Q: The target is a response regulator from Bacteroidota: MKKVKILLVDDDTTYLFITKKILEQQQNVEQINTFMNGLEALTYLKEHSKEENNLPNILFLDLFMPIMDGWEFLDEFKEVKSNHLNKITIYICTSSISPHDVERAKNISSVSGYIIKPISKIKLVDILNQYIN

The starting nanobody, numbered sequentially, is: AVQLQASGGGFVQPGGSLRLSCAASGFSLSNNLMGWFRQAPGKEREFVSYINANGGTTYYADSVKGRFTISRDNSKNTVYLQMNSLRAEDTATYYCAKQILLVDDFREEYFAYWGQGTQVTVSS

This is the structural model for those sequences.
Amino acid sequence: MKKVKILLVDDDTTYLFITKKILEQQQNVEQINTFMNGLEALTYLKEHSKEENNLPNILFLDLFMPIMDGWEFLDEFKEVKSNHLNKITIYICTSSISPHDVERAKNISSVSGYIIKPISKIKLVDILNQYIN
Amino acid sequence: AVQLQASGGGFVQPGGSLRLSCAASGFSLSNNLMGWFRQAPGKEREFVSYINANGGTTYYADSVKGRFTISRDNSKNTVYLQMNSLRAEDTATYYCAKQILLVDDFREEYFAYWGQGTQVTVSS
């Protein structure tokens, strides 16, 4: 069974708590890291860009955050040239239902999908199952 | 910059088979959720089939279930649609697209990177 490392980037502490509890119940989840803004997340990823075992497989990224929002994170992330970082699956997971936000996400090739919060347990499990042989 | 190119269409008799291919350029399919849609003249584009990133989960429209099979080969950056037992009503332009908005249904507005499509014509 493949073990999945997850990064949650969101300033909503209730969302982080609930989502982390759901993920901890899954047998194939190895590690869950959380950050409350894009800058902390980006800094962590840059620091570990040469150490694949410390990088997440899946990143769940909120759009509305202090310091560095999700869009700014995505802009900076694409400029970091790392073969290991390019393997990270990024889902935008946000409360925004704006058609403009969804359309903007369609134009970012590093984004694998756009999820409107709250993310259901069924959706989380479905995403994790992509890592099961 | 990024594009999906569907190919493999053609003319086929009722009961025949075709295999469509969807190749990506400018990005990797390996982390992406993919779908096939089709559009007959004068009709809206309709969902045909869906496949998740590793190929472990698939869905089919009722009209094609049991006749069409979606698959993927991430090493070739390609998604396939095997169409068997073709019928006249399968005549359409077939498109592949990437799912962006992850909701419980497969409406065309939730997908992106539409290309020109490939024509499938089922006729005697």
């Amino acid at each position: 069974m493949k073990k999945v490392k997850i990064l949650l980037v969101d300033d909503d502490t209730t969302y982080l708590f609930i989502t982390k509890k759901i993920l901890e119940q899954q047998q194939n989840v190895e590690q869950i890291n959380t950050f409350m803004n894009g800058l902390e997340a980006l800094t962590y990823l840059k620091e570990h860009s040469k150490e694949e075992n410390n990088l997440p497989n899946i990143l769940f990224l909120d759009l509305f955050m202090p310091i560095m929002d999700g869009w700014e994170f995505l802009d900076e992330f694409k400029e970091v040239k790392s073969n290991h970082l390019n393997k990270i699956t990024i889902y935008i997971c946000t409360s925004s239902i704006s058609p403009h936000d969804v359309e903007r996400a369609k134009n970012i090739s590093s984004v694998s999908g756009y999820i409107i919060k709250p993310i259901s347990k069924i959706k989380l499990v479905d995403i994790l199952n992509q890592y099961i042989n | 910059a990024v594009q999906l190119q569907a190919s493999g269409g053609g003319f086929v008799q009722p009961g025949g088979s075709l295999r469509l291919s969807c190749a990506a350029s400018g990005f990797s399919l390996s982390n992406n959720l993919m779908g096939w849609f089709r559009q007959a003249p004068g009709k809206e584009r309709e969902f045909v089939s869906y496949i998740n990133a590793n190929g472990g989960t698939t869905y089919y429209a009722d009209s094609v279930k049991g006749r069409f099979t979606i698959s993927r080969d991430n090493s070739k950056n390609t998604v396939y649609l095997q169409m068997n037992s073709l019928r006249a009503e399968d005549t359409a332009t077939y498109y592949c697209a990437k799912q962006i908005l992850l909701v419980d249904d497969f409406r065309e507005e939730y997908f992106a990177y539409w290309g020109q499509g490939t024509q499938v014509t089922v006729s005697s």

A: All structures and binding effects here are predictions, as none of these binders has been made or tested.

Q: What does K98W in CDR3 do?

A: It is predicted to diminish binding greatly. The lysine hydrogen-bonds to the backbone of target V111 and rests against S112. With tryptophan, no reliable binding pose emerges, perhaps because the bulky ring cannot replace that slender donor.

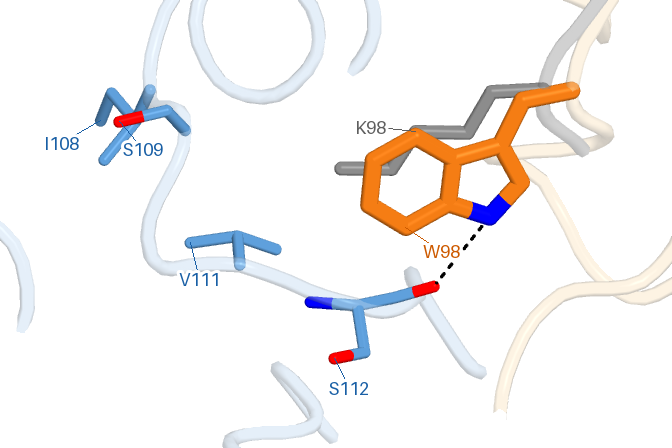
K98W near target V111 and S112, with the old side chain gray, the new one orange and target residues blue. These views use one predicted model apiece and draw its polar contacts as dashes; the description keeps to bonds found in a majority of the models.

Q: What about V103K+F111E+A112S, also in CDR3?

A: Predicted affinity decreases sharply. Binder V103 has no stable contact, while F111 grazes target K106 and A112 lies against it. The mutant's placement is uncertain, and no single mutation can be blamed.

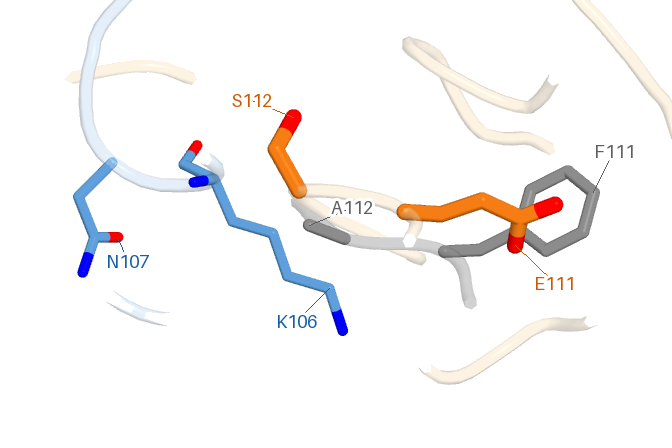
A112S and F111E beside target K106 and N107.

Q: And N52Y in CDR2?

A: It scores far below the reference, still the starting design. The asparagine only brushes target Q130, yet tyrosine leaves no dependable pose. There may be too little room for a ring.

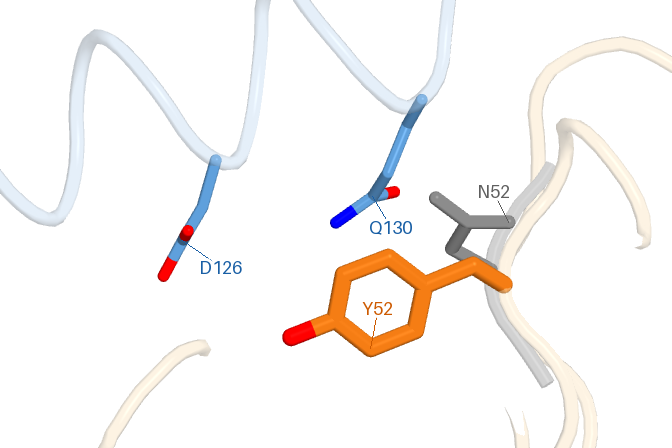
N52Y with target D126 and Q130.

Q: How does N54D+F111Y fare?

A: The pair is predicted to be harmful. Binder N54 hydrogen-bonds to the backbone of target N129 and touches Q130, while binder F111 skims target K106. The new pose is uncertain. Aspartate's inability to donate that bond may matter, but the tyrosine could also contribute.

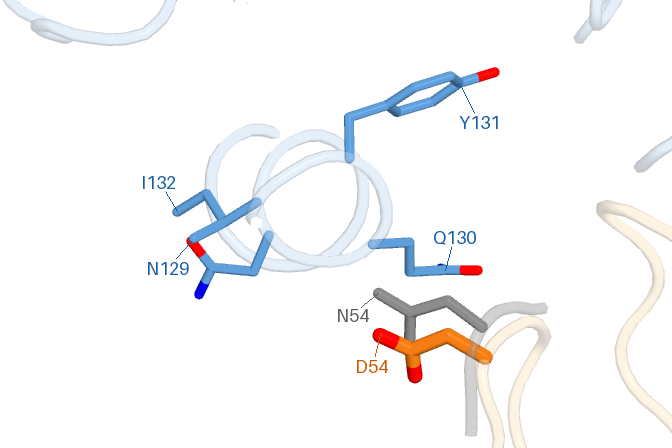
N54D near target N129 and Q130.

Q: What happens with N31W in CDR1?

A: Predicted affinity hardly changes. Tryptophan keeps the asparagine's hydrogen bond and packing with target T89 and also reaches Q130 and Y131. Binder F111 gains a backbone bond to target K106. These extra contacts bring no clear benefit, so N31 stays.

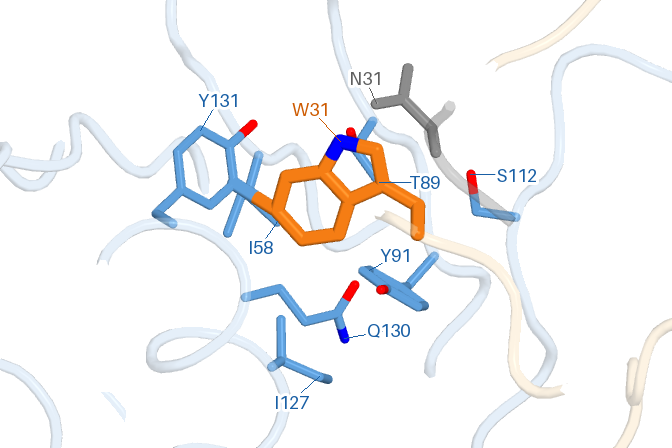
N31W among target T89, Q130 and Y131.

Q: And L102Y in CDR3?

A: It is predicted to be very harmful. Leucine nestles against target Y91, G113 and I115, pairing its backbone with that of Y114. The tyrosine design cannot be placed reliably, suggesting that this spot is too snug for a larger, more polar side chain.

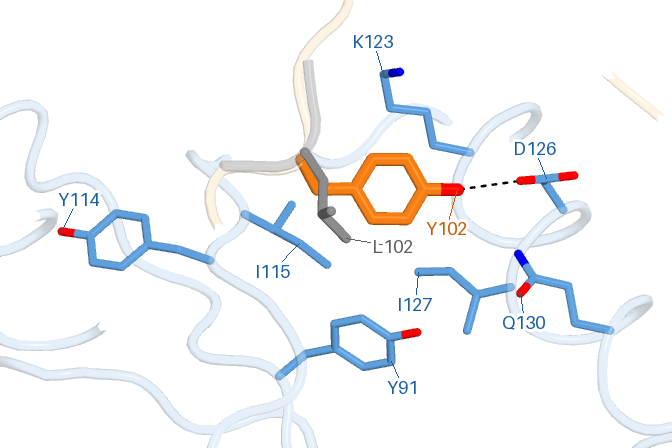
L102Y beside target Y91, Y114 and I115.

Q: What does A112Q do?

A: It scores level with the reference and is not kept. Glutamine lies against target K106 as alanine does, and adds a hydrogen bond to its backbone. Binder Y113 loses its own bond to that backbone, so gains and losses may cancel.

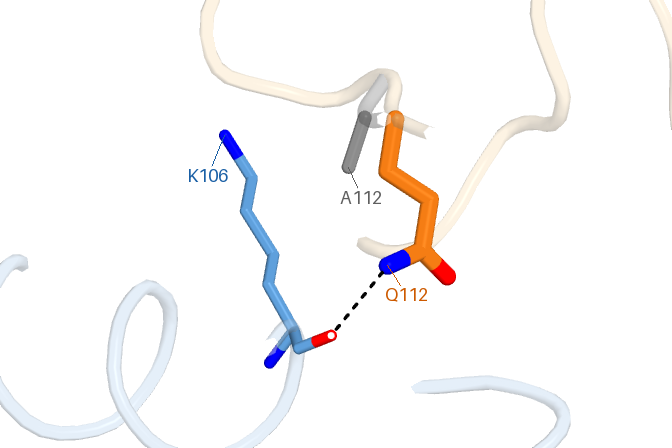
A112Q next to target K106.

Q: How about I100F in CDR3?

A: It is predicted to boost binding and becomes the reference. Isoleucine touches target K106 and pairs with the Y114 backbone. Phenylalanine keeps both contacts and spreads over target A105, V111, S112, G113 and Y114, probably filling the space between helix and strand more fully. The pose also shifts, giving binder Y50 and N52 hydrogen bonds to target K123 and D126, respectively.

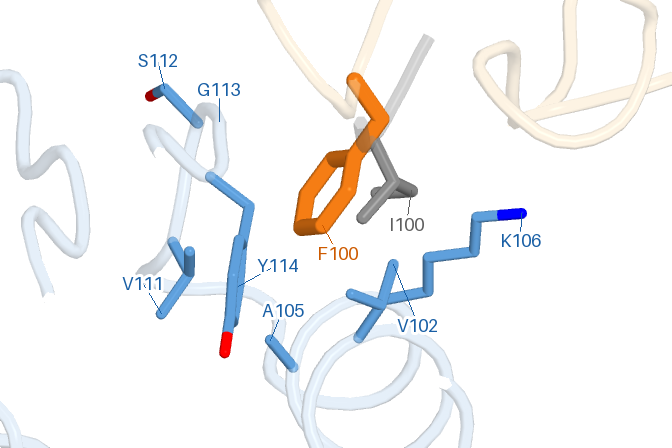
I100F among target A105, K106, V111 and Y114.

Q: On that background, what does N31R+Q99K do?

A: Predicted affinity stays about the same, and neither mutation is kept. Arginine trades a hydrogen bond to target Q130 for packing against Y131, close to the like-charged K2. Lysine loses the glutamine's bond to target K123. A new salt bridge from binder D104 to target K123 may offset the losses.

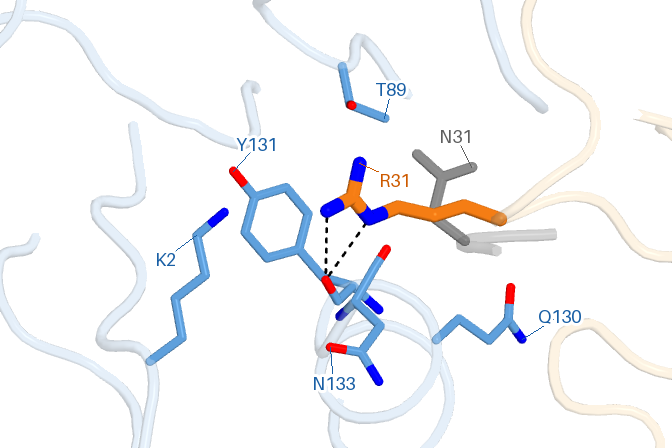
N31R near target K2, Q130 and Y131.

Q: And N31K alone?

A: It is predicted to be harmless but offers no gain, so the reference stands. Lysine lies along target Q130 and Y131 without the asparagine's hydrogen bond to Q130, and binder N52 loses its bond to target D126.

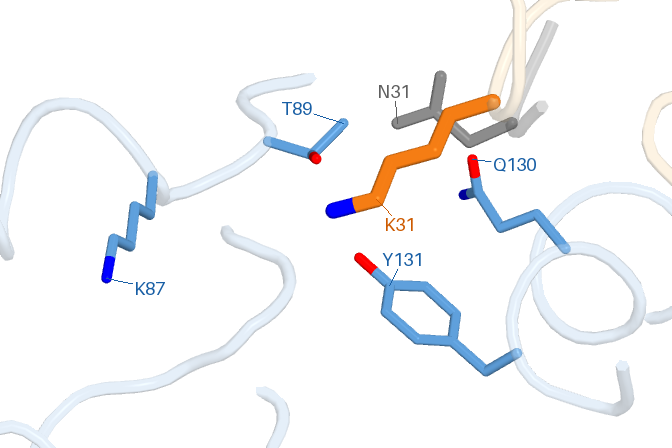
N31K with target T89, Q130 and Y131.

Q: What comes of N54D+L101R?

A: Predicted affinity decreases. Aspartate loses the asparagine's contact with target N129. Binder L101 covers target Y114 and I116, whereas arginine, in a different pose, meets Y91 and bonds to Q130 and the S112 and Y114 backbones. Losing hydrophobic packing may hurt, though the two effects cannot be separated.

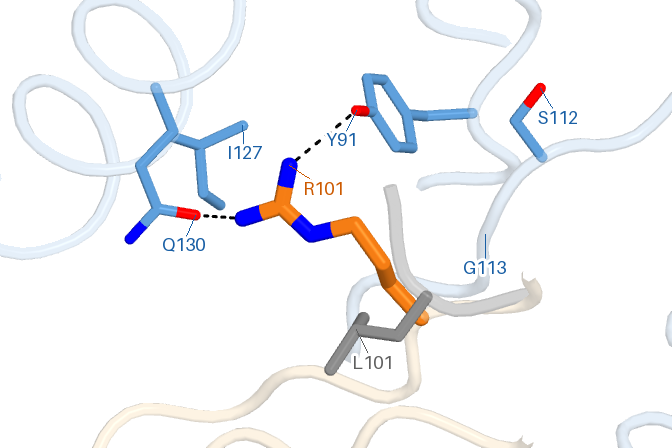
L101R near target Y91, S112 and Q130, with the old binder laid onto the new pose.

Q: What about L33Y in CDR1?

A: It scores about even with the reference and is set aside. Leucine rests against target D126, and tyrosine adds hydrogen bonds to D126 and Q130. However, binder Y50 and Q99 lose their bonds to target K123, possibly cancelling the benefit.

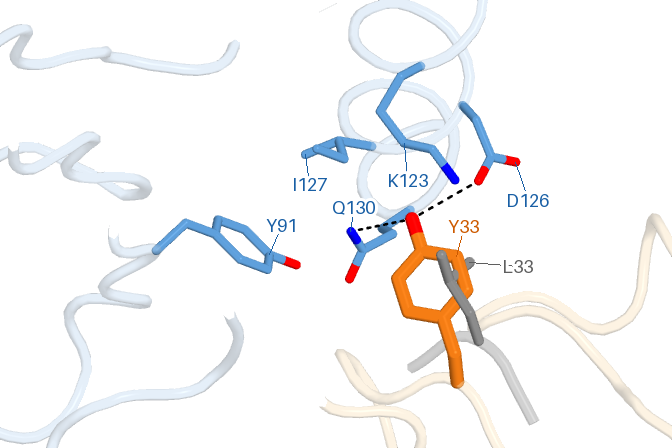
L33Y beside target K123, D126 and Q130.

Q: And Y50H+K98L?

A: This design is predicted to diminish binding severely. Binder Y50 hydrogen-bonds to target K123 and D126, and binder K98 to the backbone of target S112. The mutant has no trustworthy pose. As with K98W, losing the lysine's amine is a plausible cause, but histidine may share the blame.

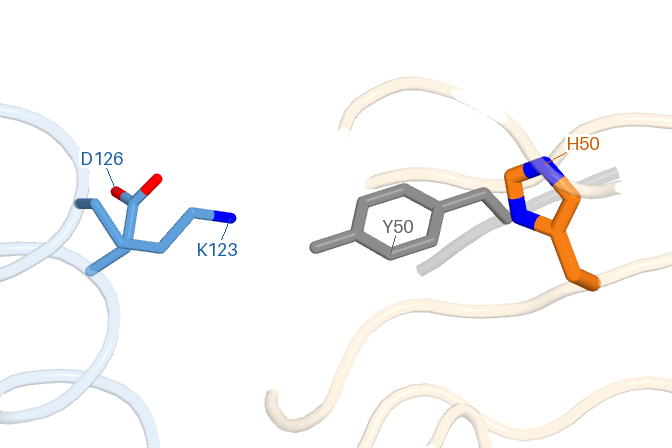
Y50H with target K123 and D126.

Q: How does Q99N+V103D compare?

A: It scores below the reference. The shorter asparagine loses the glutamine's hydrogen bond to target K123 and only grazes S112. Aspartate bonds through its backbone to target K123, which valine merely brushes, but binder Y50 loses its bond there. Which mutation costs more is unclear.

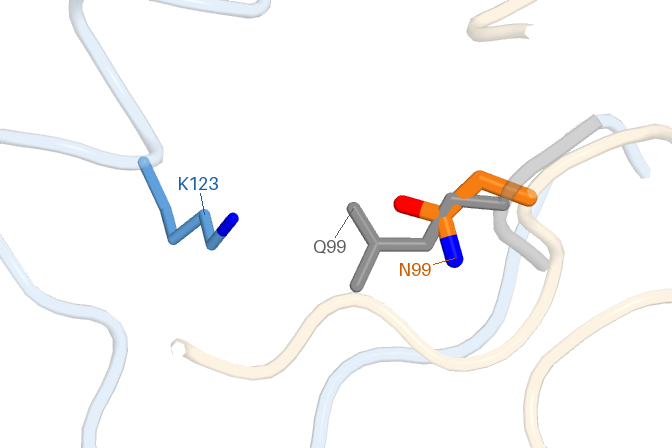
Q99N near target K123.

Q: What does N31R+L33R do?

A: Predicted affinity increases, making this the new reference. Where leucine only touches target D126, binder R33 forms a salt bridge, and it also hydrogen-bonds to target Q130, despite the positive K123 nearby. Binder R31 gives up a bond to target Q130 and lies against Q130 and Y131. The salt bridge is a likely contributor, though this design does not isolate it.

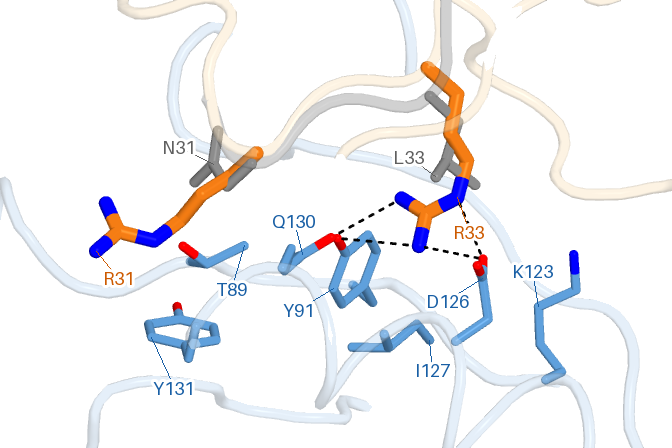
N31R and L33R among target K123, D126, Q130 and Y131.

Q: From there, what about R31K+A53T+F100M?

A: Together they are predicted to be helpful, and all three enter the reference. Binder K31 leaves target Q130 and Y131 to touch K87 and T89 and hydrogen-bond to the N86 and I88 backbones. Threonine bonds to target Q130, which alanine scarcely reaches. Methionine retains most of the phenylalanine's packing and its backbone pairing with target Y114. The credit cannot be divided among them.

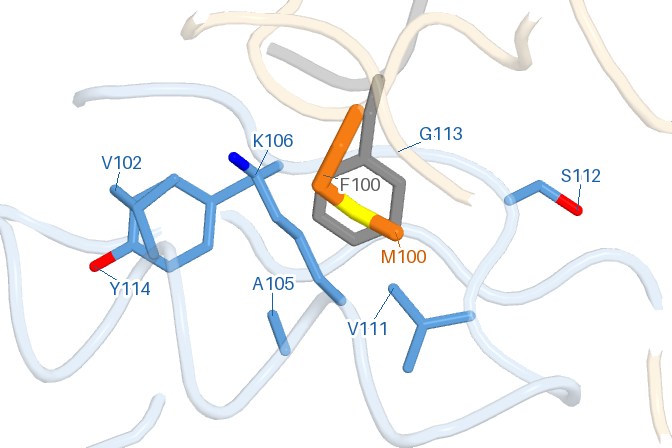
F100M among target A105, K106, V111 and Y114.

Q: And K31L+L102D?

A: Predicted affinity decreases steeply, and no convincing pose remains. Leucine cannot make the lysine's side-chain bonds to target N86 and I88, while aspartate brings charge to the largely nonpolar patch of target Y91, G113 and I115. Either could be responsible.

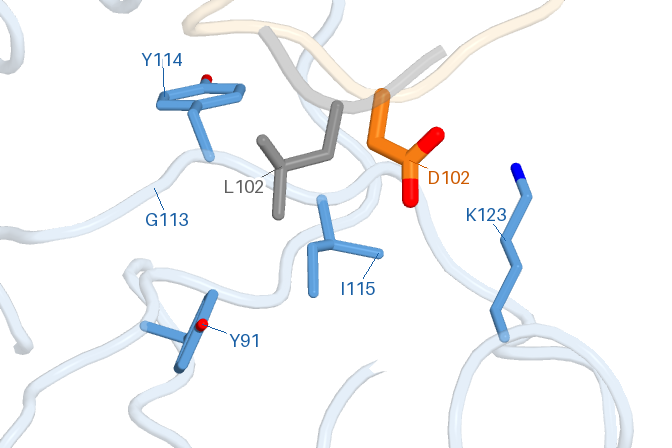
L102D beside target Y91, G113 and I115.

Q: What does R33S do?

A: It is predicted to diminish binding. Serine loses the salt bridge to target D126 and the hydrogen bond and packing with Y91, leaving only a faint contact with Q130. New CDR2 contacts with target Q130 apparently fail to compensate, which supports a role for the arginine.

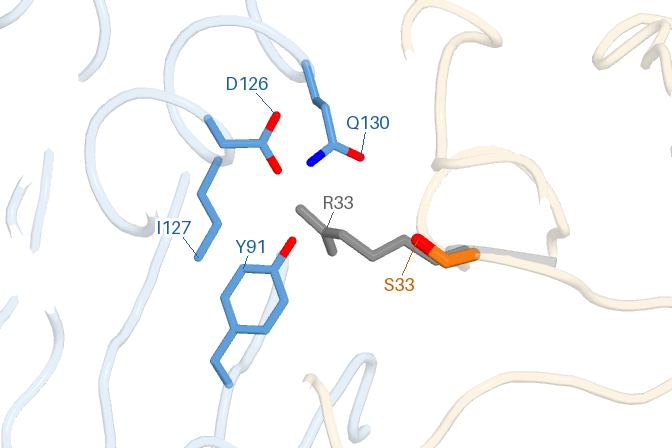
R33S with target Y91, D126 and Q130.

Q: Which design is best overall?

A: The one carrying N31K+L33R+A53T+I100M scores far above the start, with a confidently predicted interface: AVQLQASGGGFVQPGGSLRLSCAASGFSLSKNRMGWFRQAPGKEREFVSYINTNGGTTYYADSVKGRFTISRDNSKNTVYLQMNSLRAEDTATYYCAKQMLLVDDFREEYFAYWGQGTQVTVSS

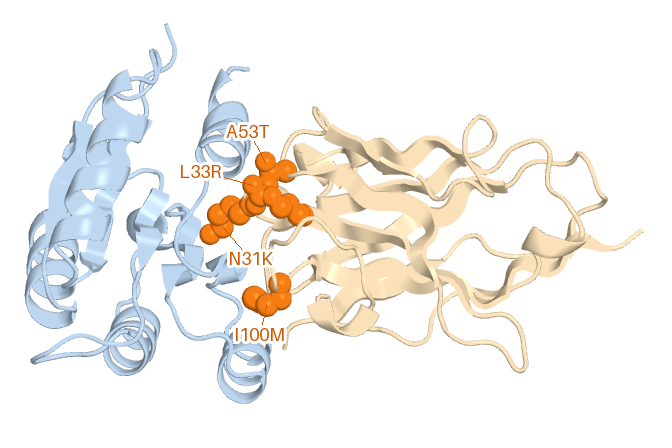
The whole final complex, with the target pale blue, the binder pale orange and side chains that differ from the start as orange spheres.

Q: What does this target want from a binder?

A: The predictions favor a hydrophobic CDR3 stretch at positions 100 to 102, with its backbone paired to target Y114. Position 100 suits phenylalanine or, in the final combination, methionine. Leucines at 101 and 102 cover the target strand around I115 and I116.

Around this core, they favor polar contacts: binder K98 bonding to the target backbone, and binder R33 pairing with target D126. In CDR2, the small, neutral N52, T53 and N54 bond to target D126, Q130 and N129, respectively. Binder positions 31 and 112 appear more tolerant.

They disfavor tryptophan at 98 and tyrosine at 52 or 102. Aspartate at 54 or 102 and arginine at 101 are suspect, although they appear only in combinations. Extra hydrogen bonds alone do not ensure higher predicted affinity, particularly when others are lost in exchange.